Target, a ferredoxin-like protein from Pseudomonadota: MNKPVLAPYKRHAIMCCGKSCGENLPLLNYLKKRVAEAGLIMGDPDAVRVNRAGCLGVCCEGPIMVVHPEGVWYCHLDEAGIDRIVNEHFRGGKVVESLAFHQAE

Starting design, an 86-residue minibinder: GPEEEEEEEEELEGLRRRFRRLERKVIRQKEENGEESLVSEADILILELASKKIEKAKSLEEAQIASQYAMMMLDPDVNWEAIANQ

The two are predicted to dock like this:
Amino acid sequence: MNKPVLAPYKRHAIMCCGKSCGENLPLLNYLKKRVAEAGLIMGDPDAVRVNRAGCLGVCCEGPIMVVHPEGVWYCHLDEAGIDRIVNEHFRGGKVVESLAFHQAE
Amino acid sequence: GPEEEEEEEEELEGLRRRFRRLERKVIRQKEENGEESLVSEADILILELASKKIEKAKSLEEAQIASQYAMMMLDPDVNWEAIANQ
């Protein structure tokens, strides 16, 4: 069986962009921009894959985002929160606890 | 062998041409449509970085990583193939 090849990445950030969570596409695009500007792309050992989902099953206190493999769920996101997550979590390895409401540790 | 190396070099150059064309067409589309364009500033930045990395790639594998990462990050609601073929 031929299998797809997936470019390596260290983290996967999935933002809820469903209608009940606010559509959130501008914030998703802000996240993509900040990840790219930080160099967390295309072969970097700390590369972050960024995708959206229609609904992640948490339909309140949005915008919602989950980050794997840590299993950290963030809420109430805005651009400032994204900046902190990119700098402290993606680059610094430290969960932004004030924005997190669940972690699978 | 030599035949496999030639095939990889041709595939690498093909990827370079594909991304140069896509980047050129997307930038033109954004310029022509302005704020009405479905293409975001993040999409343009990602394409520019990918095209640059593919151009400088020393191997097909390196270029394929950049290519796949870019396509995964680009907005799936935009018809990139259609823009590339305009």
């Amino acid at each position: 069986m031929n299998k797809p090849v997936l470019a390596p990445y260290k983290r996967h950030a999935i933002m809820c962009c469903g209608k009940s969570c606010g559509e959130n596409l501008p914030l998703l695009n802000y996240l993509k921009k900040r990840v790219a500007e930080a160099g967390l792309i295309m072969g970097d050992p700390d590369a972050v894959r960024v995708n959206r989902a229609g609904c992640l099953g948490v339909c309140c206190e949005g915008p919602i985002m989950v980050v794997h493999p840590e299993g950290v769920w963030y809420c109430h996101l805005d651009e400032a929160g994204i900046d902190r997550i990119v700098n402290e979590h993606f680059r610094g390895g430290k969960v932004v606890e004030s924005l997190a409401f669940h972690q699978a540790e | 062998g030599p035949e496999e190396e030639e095939e990889e070099e041709e595939e690498l150059e093909g990827l370079r041409r594909r991304f140069r064309r896509l980047e050129r067409k997307v930038i033109r589309q954004k310029e022509e449509n302005g704020e009405e364009s479905l293409v975001s500033e993040a999409d343009i930045l990602i394409l520019e970085l990918a095209s640059k990395k593919i151009e400088k790639a020393k191997s097909l594998e390196e270029a394929q990583i950049a290519s796949q990462y870019a396509m995964m990050m680009l907005d799936p609601d935009v018809n990139w193939e259609a823009i590339a073929n305009q």

The target site spans a loop from Val5 to Tyr9, a helix bearing Lys32, Lys33 and Ala36, a loop with hydrophobic Ile41 and Met42, and a strand from Val48 to Arg52. The binder meets it with helices 2 and 3 and the following loop. Every structure and binding verdict here is computed, not measured. Each variant modifies the parent, the best design so far.

Problem. What does Leu45Tyr + Met73Asp, in binder helices 2 and 3, do?

Solution. It is predicted to be severely damaging. Tyr45 reaches target Glu37, but Asp73 abandons target Lys32 and Val50 for a hydrogen bond to the Met42 backbone, and the binder shifts. A short carboxylate may be a poor replacement for methionine's nonpolar reach.

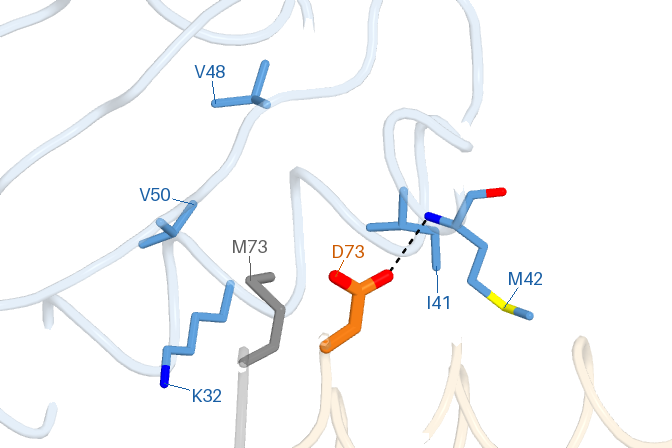
Met73Asp near target Lys32, Met42 and Val50, with the old side chain gray, the new orange and target residues blue. Dashes in these pictures mark polar contacts in a single prediction; the discussion ignores those that don't recur across predictions.

Problem. How does Gln68Glu + Tyr69Phe, in helix 3, fare?

Solution. The pair is predicted to be advantageous and becomes the parent. Phe69 gives up tyrosine's hydrogen bonds to the target backbone at Leu40 and Val48, settling among Ala7, Ile41, Met42 and Ala47. Glu68 keeps a hydrogen bond to target Ala7 but loses that to Val5. The nonpolar patch may prefer a plain ring, though either substitution could be responsible.

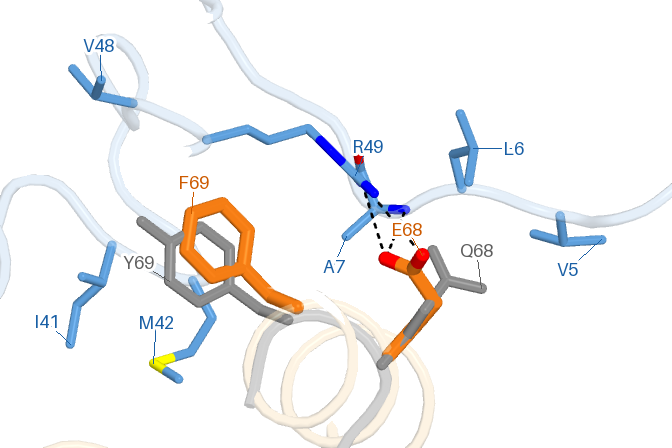
Gln68Glu + Tyr69Phe beside target Ala7, Ile41 and Met42.

Problem. What follows from Met72Gln + Pro76Glu, in helix 3 and the loop?

Solution. This is predicted to be tolerated, an essentially neutral change, so the parent stays. Gln72 adds hydrogen bonds to target Arg49 and Asn51. Glu76 forms a salt bridge with target Arg52, but binder Asp75 loses its own, perhaps cancelling the benefit.

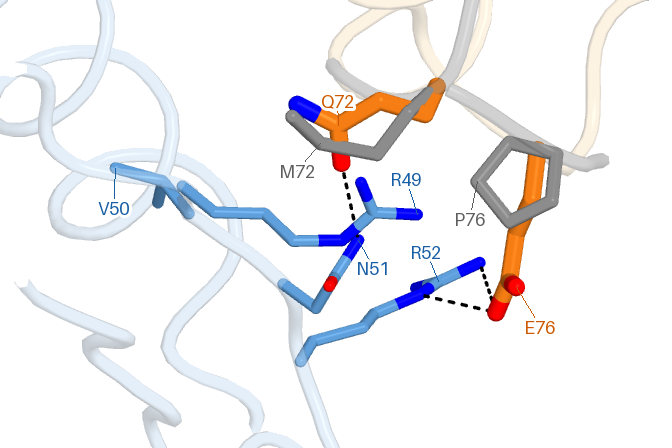
Met72Gln + Pro76Glu with target Arg49, Asn51 and Arg52.

Problem. What about Ala70Glu + Leu74Ile, in the same region?

Solution. The variant is predicted to be highly damaging, and cannot be placed reliably on the target. Ala70 and Leu74 only graze target Met42 and Lys32, respectively, so their contacts do not explain the result.

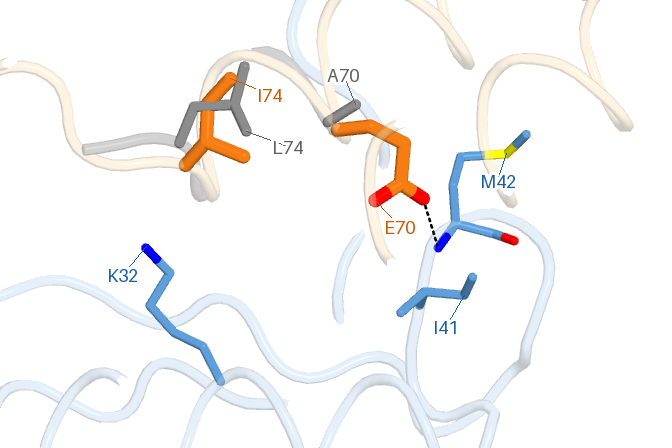
Ala70Glu + Leu74Ile near target Lys32, Ile41 and Met42.

Problem. How does Ile46Ala + Phe69Ile, across helices 2 and 3, compare?

Solution. It is predicted to be severely damaging, with no dependable binding arrangement. Ile46 has little contact to lose, whereas Phe69 sits against target Ile41 and Met42, in a space that shorter, branched isoleucine may fill poorly.

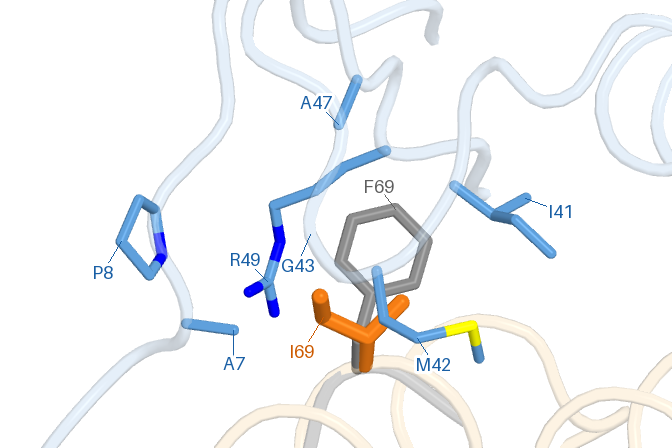
Phe69Ile, overlaid on the parent's pose, near target Ala7, Ile41 and Met42.

Problem. What happens with Ala66Val + Phe69Ile, both in helix 3?

Solution. This too is predicted to be highly damaging, leaving the binder's position uncertain. The recurrence casts suspicion on Ile69, although valine, replacing an alanine against target Met42, also suits helices less well.

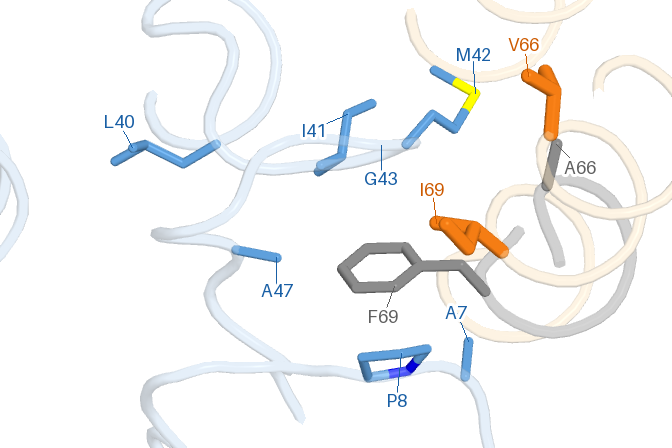
Ala66Val + Phe69Ile near target Ile41, Met42 and Gly43.

Problem. What is the effect of Leu49Ile + Ile65Glu, in helices 2 and 3?

Solution. Predicted to be advantageous, this variant becomes the parent. Binder Ile49 retains leucine's contacts with target Ala36 and Ile41, while Glu65 touches target Ala7 as well as Pro8. Such small differences leave the gain largely unexplained.

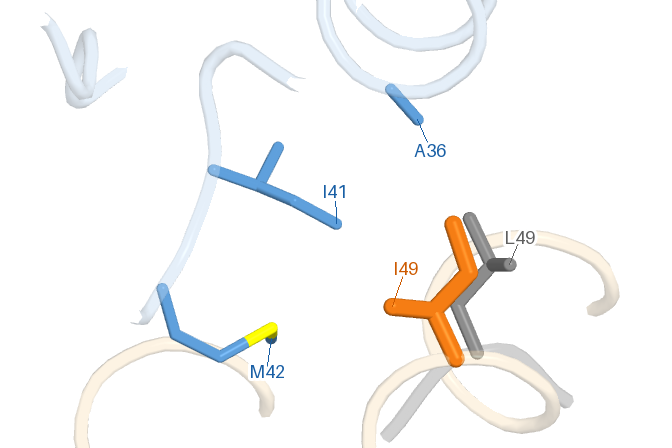
Leu49Ile beside target Ala36, Ile41 and Met42.

Problem. How does Phe69Tyr + Met72Gln fare?

Solution. It is predicted to be damaging. Tyr69 regains its hydrogen bonds to the target backbone and Gln72 adds one to target Asn51, but binder Asp75 loses its bridge to Arg52. Burying polar groups costs them their water, which the new bonds may not repay.

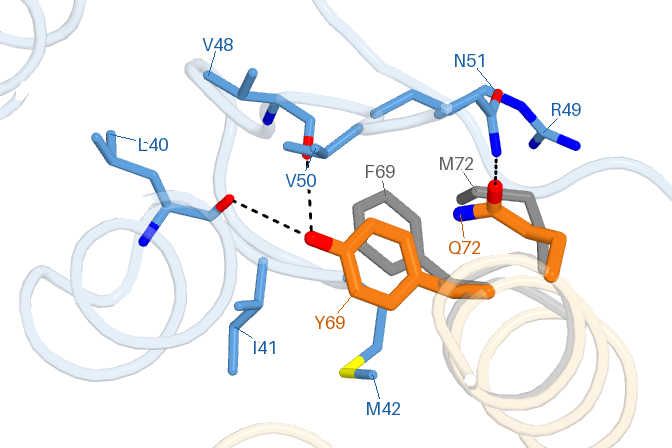
Phe69Tyr + Met72Gln with target Leu40, Val48 and Asn51.

Problem. What does Glu68Val + Ala70Met do in helix 3?

Solution. The substitutions are predicted to be damaging together. In this parent, Glu68 hydrogen-bonds to the target's Ala7 backbone and forms a salt bridge with Arg49. Valine can do neither, a plausible cause, and Met70 scarcely reaches target Met42.

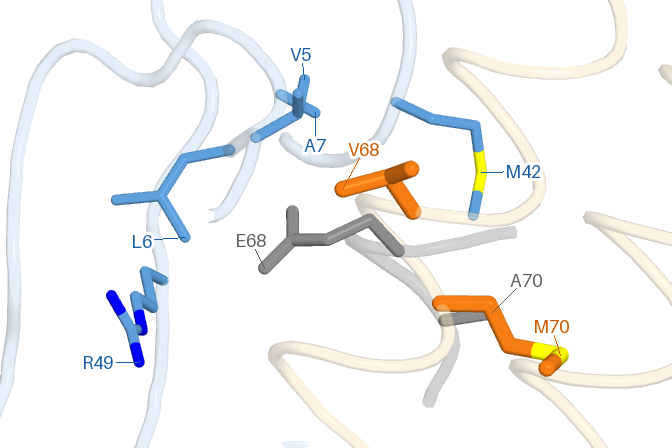
Glu68Val + Ala70Met near target Ala7, Met42 and Arg49.

Problem. What comes of Lys53Val + Met73Asp, in helices 2 and 3?

Solution. The result is predicted to be severely damaging. Val53 still touches target Met42, but Asp73 leaves target Lys32, Arg49 and Val50 for Ile41 and Met42, and binder Phe69 loses target Ile41 and Ala47. Both Asp73 variants thus suggest that aspartate disturbs the hydrophobic center.

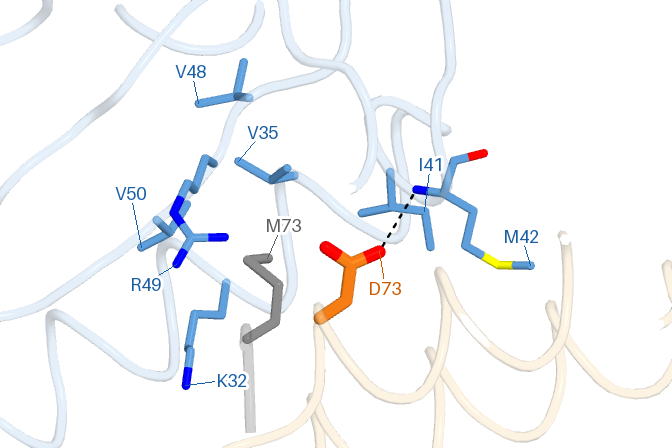
Met73Asp among target Lys32, Ile41, Met42 and Val50.

Problem. How does Glu68Phe + Asp77Trp, in helix 3 and the loop, compare?

Solution. It is predicted to be damaging. Phe68 rests on target Val5 and Ala7, and Trp77 on target Arg52, but both replaced residues' salt bridges vanish. Aromatic contact apparently cannot make up for charge pairing here.

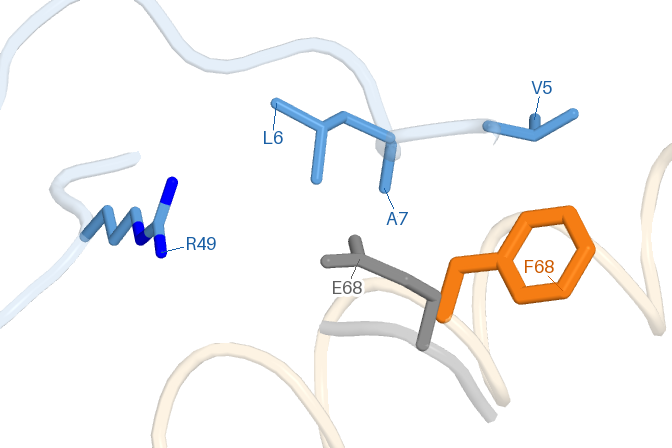
Glu68Phe beside target Val5, Ala7 and Arg49.

Problem. What about Phe69Trp + Met72Asp?

Solution. This combination is predicted to be damaging. Asp72 gains a salt bridge with target Arg49 but drops the backbone hydrogen bond to Asn51, while Trp69 loses target Ala7 and Ala47. The larger ring may fit less closely.

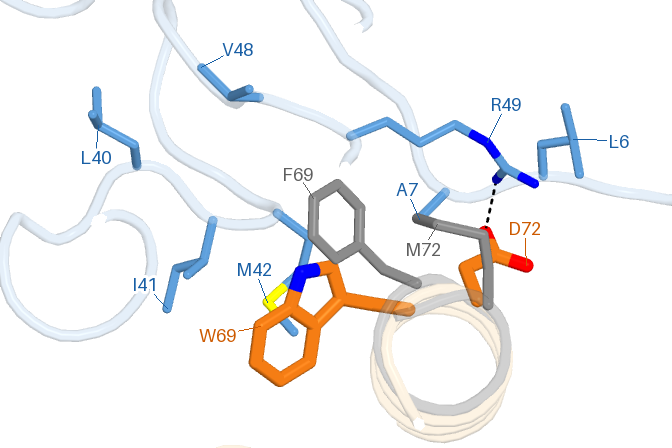
Phe69Trp + Met72Asp near target Ile41, Met42 and Arg49.

Problem. What is the effect of Lys53Arg + Glu68Gln?

Solution. The variant is predicted to be damaging. Arg53 and Gln68 add hydrogen bonds to the target backbone at Met42 and Val5, yet the salt bridges from binder positions 68 and 41 to target Arg49 and Lys33 disappear. The lost charge pairs may matter more.

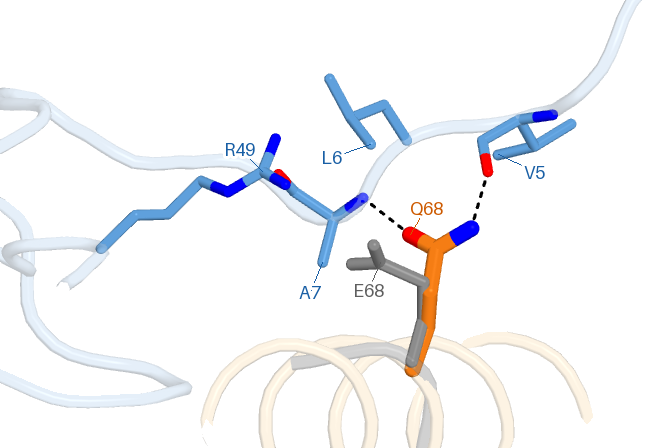
Glu68Gln with target Val5, Ala7 and Arg49.

Problem. What happens with Glu68Gln + Phe69Tyr?

Solution. Restoring both starting residues is predicted to be highly damaging. Their hydrogen bonds to the target backbone return, but the bridge to target Arg49 and the ring's contacts with Ala7 and Ala47 go. This supports the Glu68 and Phe69 pairing without separating their contributions.

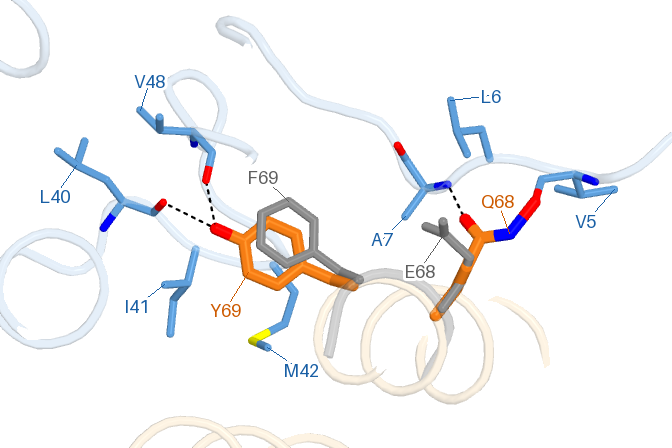
Glu68Gln + Phe69Tyr near target Val5, Ala7, Leu40 and Val48.

Problem. How does Lys53Tyr + Ala66Ile fare?

Solution. It is predicted to be damaging. Both new side chains lie against target Met42, which Ala66 only brushes in this parent, while binder Ser40 loses target Asn29. The contacts offer no clear cause.

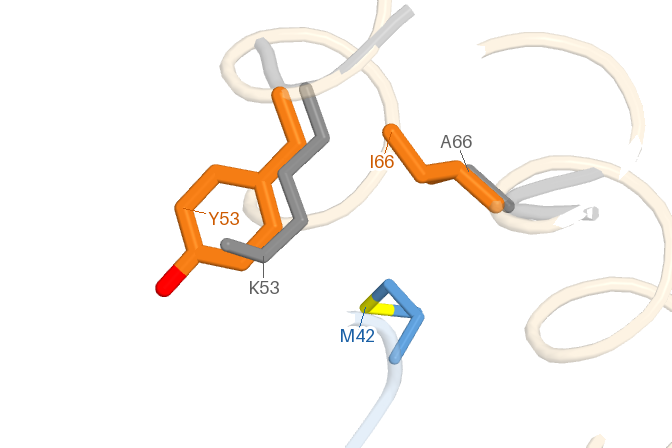
Lys53Tyr + Ala66Ile beside target Met42.

Problem. What does Ala66Phe + Met72Ser do in helix 3?

Solution. The pair is predicted to be advantageous and is carried forward. Phe66 covers target Met42 and Gly43, and binder Ala50 also meets Met42. Ser72 gives up methionine's contact with target Arg49 but keeps the backbone hydrogen bond to Asn51. Broader hydrophobic cover may explain the gain, though neither substitution is tested alone.

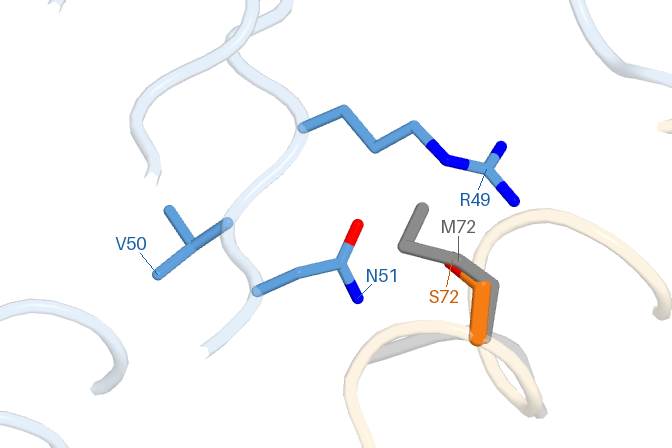
Met72Ser beside target Arg49, Val50 and Asn51.

The best design combines Leu49Ile + Ile65Glu + Ala66Phe + Gln68Glu + Tyr69Phe + Met72Ser. It is predicted to be strongly advantageous over the start, with a confidently modelled interface.

Final design: GPEEEEEEEEELEGLRRRFRRLERKVIRQKEENGEESLVSEADILILEIASKKIEKAKSLEEAQEFSEFAMSMLDPDVNWEAIANQ

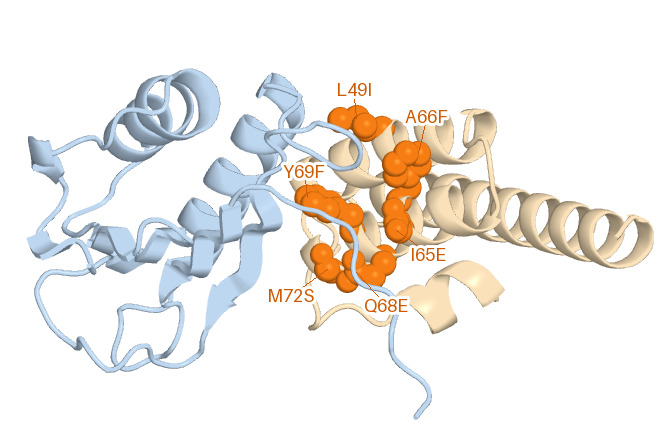
The final complex, with the target pale blue, the binder pale orange and side chains differing from the start as orange spheres.

The predictions favor a hydrophobic center with acidic edges. At the center, binder Phe69 lies among target Ala7, Ile41, Met42 and Ala47, supported by Phe66 on Met42, Ile49 on Ala36 and Ile41, and Met73 on Val50. At the edges, binder Glu68 pairs with target Arg49, and Asp75 and Asp77 with target Arg52. Binder position 65 accepts glutamate, and position 72 can be small, since its backbone supplies the hydrogen bond. Judging from paired substitutions, the predictions disfavor aspartate at 73, isoleucine, tyrosine or tryptophan at 69, and loss of the charge at 68, even when new hydrogen bonds appear.